# Mutating a helical minibinder against a YolD-like protein

The starting design was a 72-residue minibinder of two helices, the first of which lay across its target, a YolD-like family protein from Terribacillus saccharophilus. All structures and binding changes described here were computed, not measured.

Target sequence: MNERGSIKWTSLMLPEHIQELKRLRQRQYDVNQPVLSEDQQEEIQRKVREAYESQAPVTVEYYENKRMHSVSGTIDKVNLTMRRVEISSRTGLDYITFNKISNIMFK

Starting design: QEEEEEEERERERAQQAWADFFAMFMLLFMMMREVEREAARGNPEEAREAKREIERMYREMVRARRRRRQQQ

Predicted complex (target, then binder):
């Protein structure tokens, strides 16, 4: 029963094509790091300063390993040499490089 | 493919420049806090001069960043 012409399913199912489809599917979940405006960068700098000085709890959103992450806690230290903040939370310490921060919110 | 790799390197350079600027911003803030402590200890005129110097350094830092962005 080959009424609609020859459909060669085996030629559409080549192993290298299946591998490429798997690669493309995985890449659709990857995200690029958000590009922040100068105003957004200034806001992050100000909020980090305020949170560090006041020890107020914050939620920090950051980019790592092609994904966006979130952590809540206090900014205990700012390491200028390593260009990172150290955030203390219930689960422990997290280190976030300055240029990976995309948002910071006071709780 | 080569264009994508170059765009990625440019993004990485821009992100590093922001990290460096952020570090300088925090350093100047910490220096300002020290100046404020010195004023509280009874050296208000020296503190005012140091504050003006820190503010000048901050303005120069912002200006230098703007010039680099315009030259791209």
């Amino acid at each position: 029963m080959n009424e609609r012409g020859s459909i060669k399913w085996t030629s559409l199912m080549l192993p290298e094509h299946i591998q490429e489809l798997k690669r493309l599917r995985q890449r659709q979940y990857d995200v690029n790091q958000p590009v922040l405006s100068e105003d957004q960068q200034e806001e992050i700098q100000r909020k980090v300063r305020e949170a560090y000085e006041s020890q107020a709890p914050v939620t920090v959103e950051y980019y790592e390993n092609k994904r966006m992450h979130s952590v809540s806690g206090t900014i205990d230290k700012v390491n200028l040499t390593m260009r990172r903040v150290e955030i203390s939370s219930r689960t422990g310490l997290d280190y976030i490089t300055f240029n990976k921060i995309s948002n910071i919110m006071f709780k | 493919q080569e264009e994508e790799e170059e765009e990625e390197r440019e993004r990485e350079r821009a992100q590093q420049a922001w990290a460096d600027f952020f570090a300088m911003f925090m350093l100047l803030f910490m220096m300002m806090r020290e100046v404020e402590r010195e004023a509280a200890r009874g050296n208000p005129e020296e503190a005012r001069e140091a504050k003006r110097e820190i503010e000048r350094m901050y303005r120069e830092m912002v200006r230098a960043r703007r010039r680099r962005r315009q030259q791209q």

At the center of the interface, binder Trp18 and Phe22 rested against target Ile44 and its neighbors. Farther along, binder Met26, Leu27 and Met30 covered a patch formed by target Tyr52, Val78 and Leu80. Salt bridges joined binder Asp20 to target Arg83 and binder Arg33 to target Glu53. Each trial was compared with the working design, the best one so far.

## Trial 1: Trp18Gln, Phe22Pro, Arg69Asn

Glutamine in place of Trp18, proline in place of Phe22 and asparagine in place of Arg69 gave a large predicted loss. No reliable pose emerged. Both central rings were gone, and proline can disrupt a helix, but these effects could not be separated.

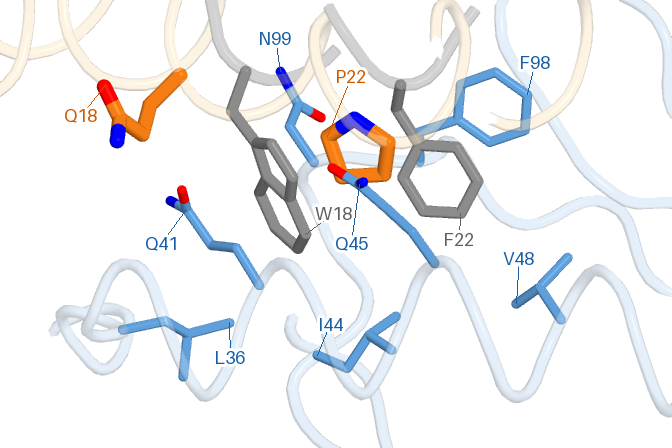
Trp18Gln and Phe22Pro overlaid on the earlier pose, with old side chains gray, new ones orange and target residues, including Ile44 and Phe98, blue. In every panel, a dashed line is a polar contact in that particular model; only those that persist from model to model count as bonds in the text.

## Trial 2: Phe22Gln

With glutamine in place of Phe22, predicted affinity fell sharply. The ring had touched target Ile44, Gln45, Val48 and Phe98, and without it the binder could not be placed confidently. This mostly nonpolar site probably suits an amide poorly.

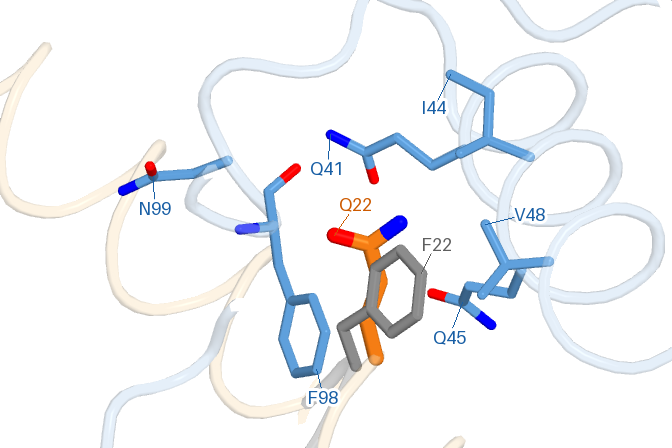
Phe22Gln overlaid on the earlier pose, near target Ile44, Val48 and Phe98.

## Trial 3: Phe22Val, Phe29Tyr

Valine in place of Phe22 and tyrosine in place of Phe29 scored far below the working design. The pose was uncertain. Valine, short and a poor helix former, may have underfilled its site, though the added hydroxyl could also have mattered.

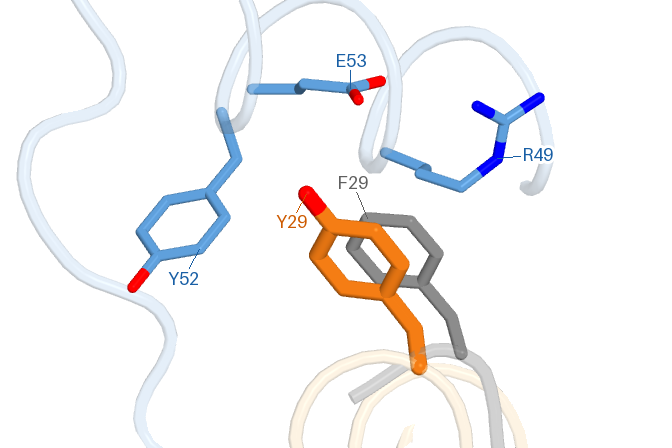
Phe29Tyr beside target Arg49, Tyr52 and Glu53.

## Trial 4: Asp20Ser, Phe22Val, Arg69His

Serine in place of Asp20, valine in place of Phe22 and histidine in place of Arg69 were together expected to hurt greatly. The binder lost both a central ring and the charge that had paired with target Arg83, and had no dependable pose.

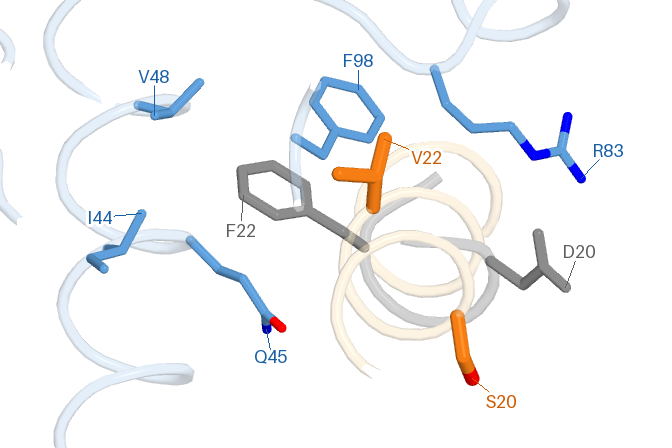
Phe22Val and Asp20Ser overlaid on the earlier pose, near target Phe98 and Arg83.

## Trial 5: Trp18Arg, Met26Gln

Arginine in place of Trp18 and glutamine in place of Met26 brought a large predicted loss. The old side chains had reached target Leu36, Ile44 and Val78, hydrophobic surfaces that polar replacements would plausibly cover badly. The new arrangement was unresolved.

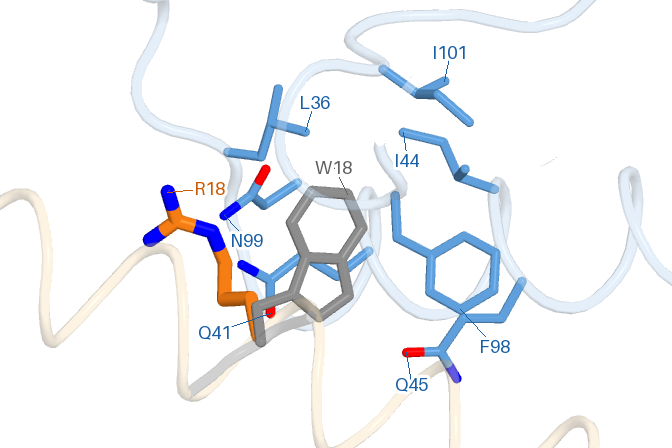
Trp18Arg overlaid on the earlier pose, near target Leu36, Ile44 and Asn99.

## Trial 6: Phe22Tyr, Met26Ile

With tyrosine in place of Phe22 and isoleucine in place of Met26, the design was expected to be a much weaker binder. A buried hydroxyl or isoleucine's branched shape might be responsible, but no trustworthy pose distinguished them.

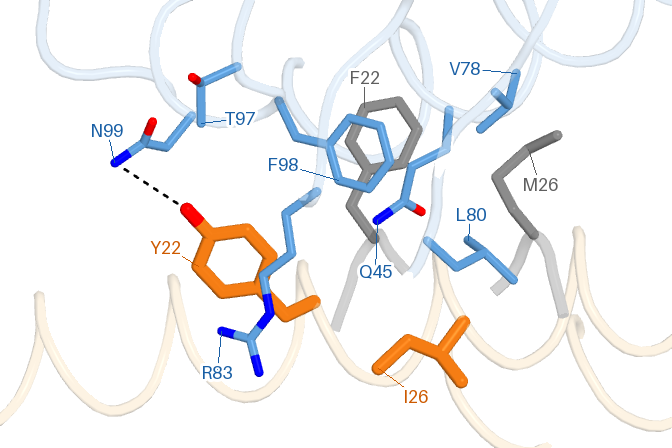
Phe22Tyr and Met26Ile with target Gln45, Val78 and Phe98.

## Trial 7: Phe22Tyr, Leu27Phe

Pairing tyrosine in place of Phe22 with phenylalanine in place of Leu27 made predicted affinity fall steeply. Whether the contact with target Leu80 survived was unclear. Tyrosine was shared with the previous trial, casting suspicion on its hydroxyl, although it was never tried alone.

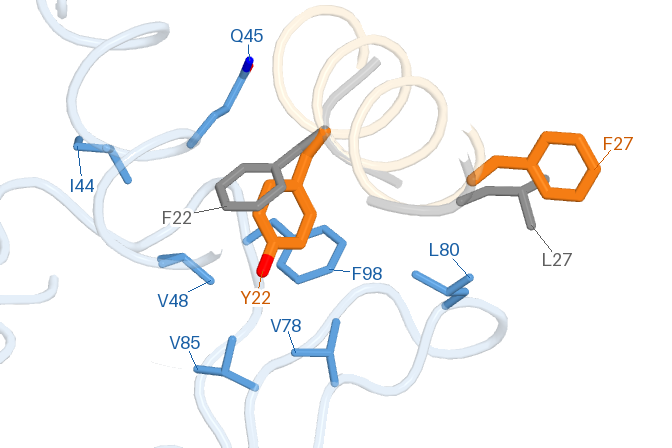
Phe22Tyr and Leu27Phe overlaid on the earlier pose, near target Val48, Leu80 and Phe98.

## Trial 8: Phe21Asn, Met30Asn

Asparagine in place of both Phe21 and Met30 was expected to hurt badly. Binder Phe21 had touched target Gln45, while Met30 had covered target Tyr52 and Val78. Short amides probably could not replace that packing, and no convincing pose formed. The starting design remained the working design.

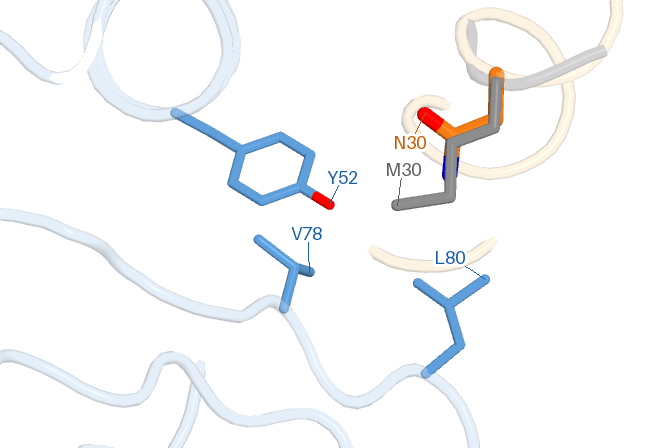
Met30Asn overlaid on the earlier pose, near target Tyr52, Val78 and Leu80.

## Trial 9: Gln15Ala, Phe22Leu

Alanine in place of Gln15 and leucine in place of Phe22 gave a predicted gain, and both were kept. The alanine still touched target Asn99, without glutamine's hydrogen bonds. The leucine retained target Gln45 and Phe98 but lost Ile44 and Val48. Meanwhile, binder Met26 reached target Val48 and Tyr52, though binder Trp18 lost some contacts. Nonpolar and helix-friendly, leucine may have let the helix settle differently, but neither mutation was isolated.

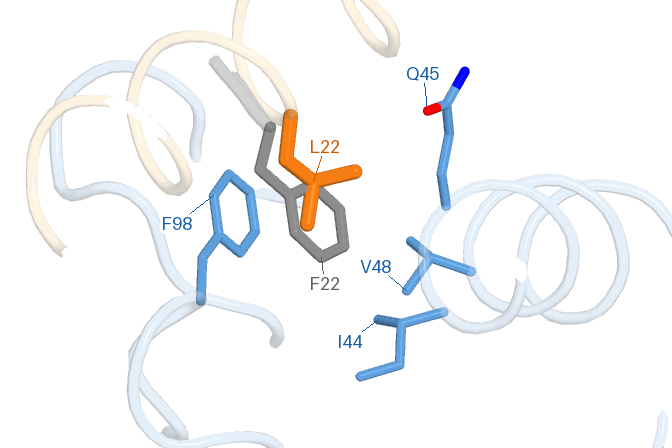
Phe22Leu among target Ile44, Gln45, Val48 and Phe98.

## Trial 10: Asp20Asn, Leu27Trp

With asparagine in place of Asp20 and tryptophan in place of Leu27, predicted affinity rose, and both were carried forward. The salt bridge to target Arg83 became a hydrogen bond, and tryptophan took over the contact with target Leu80. Its broader surface may have helped, but the contacts alone did not explain the gain.

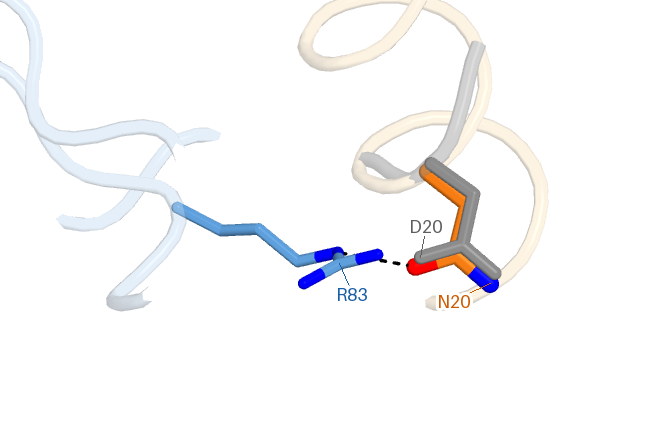
Asp20Asn beside target Arg83.

## Trial 11: Gln16Glu, Phe21Tyr, Arg69Met

Glutamate in place of Gln16, tyrosine in place of Phe21 and methionine in place of Arg69 scored about level with the working design and were not kept. The first two positions had only grazed the target. Binder Arg69's salt bridge to target Glu38 and hydrogen bond to target Gln41 disappeared, suggesting that they were dispensable or their loss was offset.

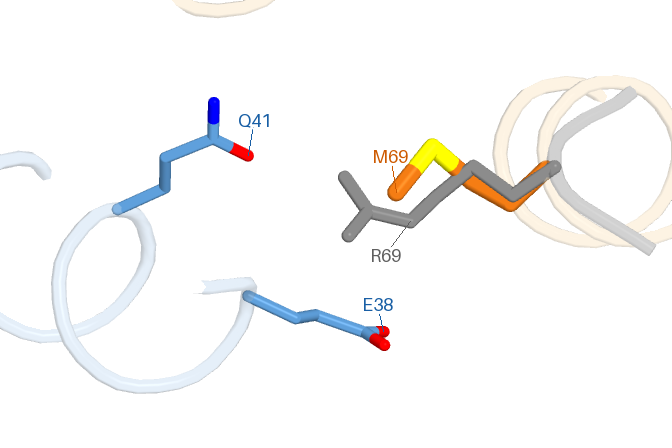
Arg69Met near target Glu38 and Gln41.

## Trial 12: Phe29Gln, Arg33Ile

Glutamine in place of Phe29 and isoleucine in place of Arg33 produced a large predicted loss. The ring had lain against target Arg49, Tyr52 and Glu53, and the arginine had paired with that glutamate. Removing both left the pose in doubt.

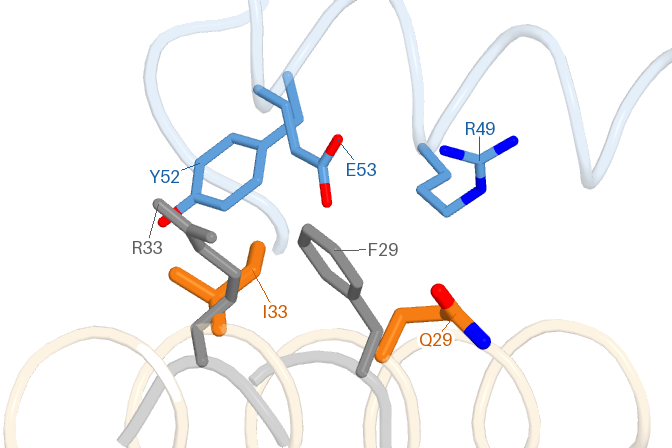
Phe29Gln and Arg33Ile near target Arg49, Tyr52 and Glu53.

## Trial 13: Ala19Gly, Phe25Tyr, Met30Phe

Glycine in place of Ala19, tyrosine in place of Phe25 and phenylalanine in place of Met30 were jointly expected to help, and all entered the working design. The tyrosine preserved the old packing and added a hydrogen bond to target Arg49. The phenylalanine covered target Tyr52, Val78 and Leu80 as methionine had, perhaps more snugly, while the glycine only brushed the target. Binder Arg33 lost its salt bridge, hinting that the missing ring mattered more in the previous trial.

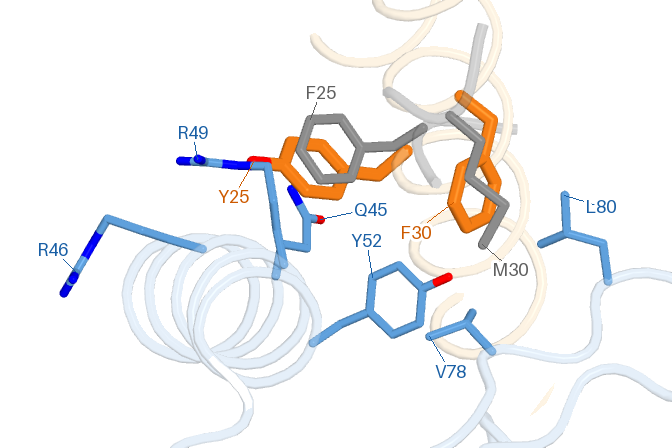
Met30Phe and Phe25Tyr with target Arg49, Tyr52, Val78 and Leu80.

## Trial 14: Gly19Met

Methionine in place of Gly19 scored far below the working design and was dropped. It pressed against target Arg83, Phe98 and Asn99, but binder Arg11 lost target Asn32 and binder Trp18 lost target Leu36. The bulk probably wedged this end of the helix away.

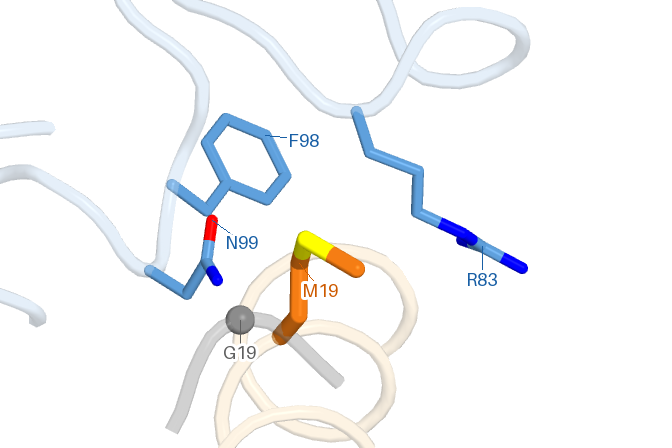
Gly19Met beside target Arg83, Phe98 and Asn99.

## Trial 15: Arg68Leu

Leucine in place of Arg68 yielded a predicted gain and was retained. Neither side chain made steady contact with the target from this second-helix position. Binder Tyr25 newly touched target Arg46, so the effect may have been indirect.

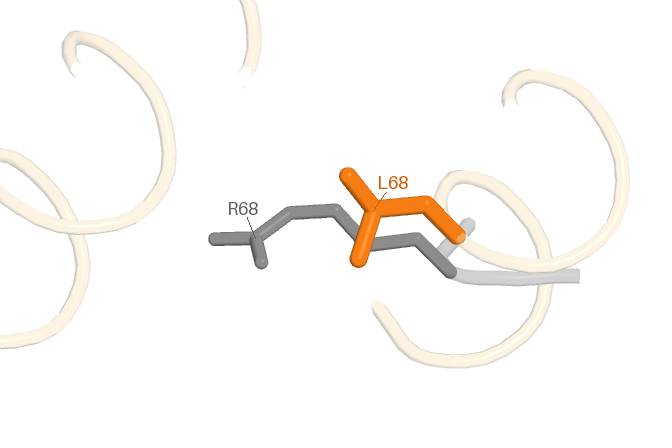
Arg68Leu, with no target residue close enough to draw.

## Trial 16: Ala23Gly

Glycine in place of Ala23 left predicted affinity essentially unchanged, so alanine stayed. Its methyl group had rested on target Phe98, which glycine scarcely reached, suggesting that this contact contributed little.

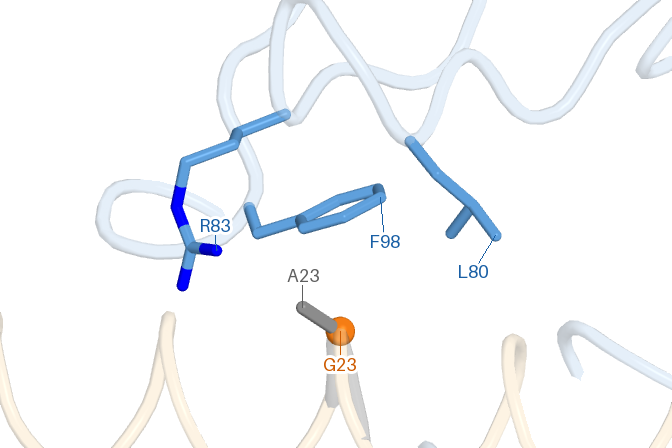
Ala23Gly near target Leu80 and Phe98.

## The final design

The best design came from trial 15 and was expected to be a much stronger binder than the start. It carried Gln15Ala, Ala19Gly, Asp20Asn, Phe22Leu, Phe25Tyr, Leu27Trp, Met30Phe and Arg68Leu, and its interface was modelled with confidence.

Final sequence: QEEEEEEERERERAAQAWGNFLAMYMWLFFMMREVEREAARGNPEEAREAKREIERMYREMVRARRRLRQQQ

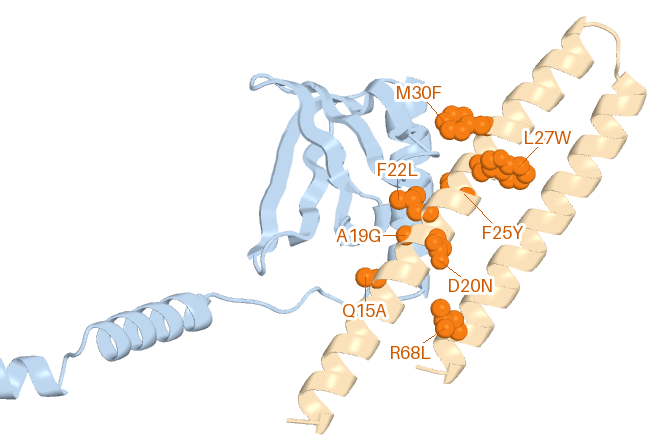
The final complex, with the target pale blue, the binder pale orange and mutated side chains as orange spheres.

## What this target wants

The predictions favored a largely hydrophobic helix face. At its center, binder Trp18 covered target Leu36 and Ile44 and hydrogen-bonded to the backbone of target Phe98 and Ile101. Binder position 22 suited leucine or phenylalanine, whereas every variant with glutamine, proline, valine or tyrosine there scored far lower.

Farther along, the favored design set binder Met26, Trp27, Phe29 and Phe30 over target Tyr52, Val78 and Leu80. Binder Tyr25 and Asn20 offered hydrogen bonds to target Arg49 and Arg83, respectively. Most of these preferences rested on combined mutations.

Individual salt bridges appeared more expendable than packing. The predictions argued against bulk at binder position 19 and against trading the central hydrophobic side chains for polar ones.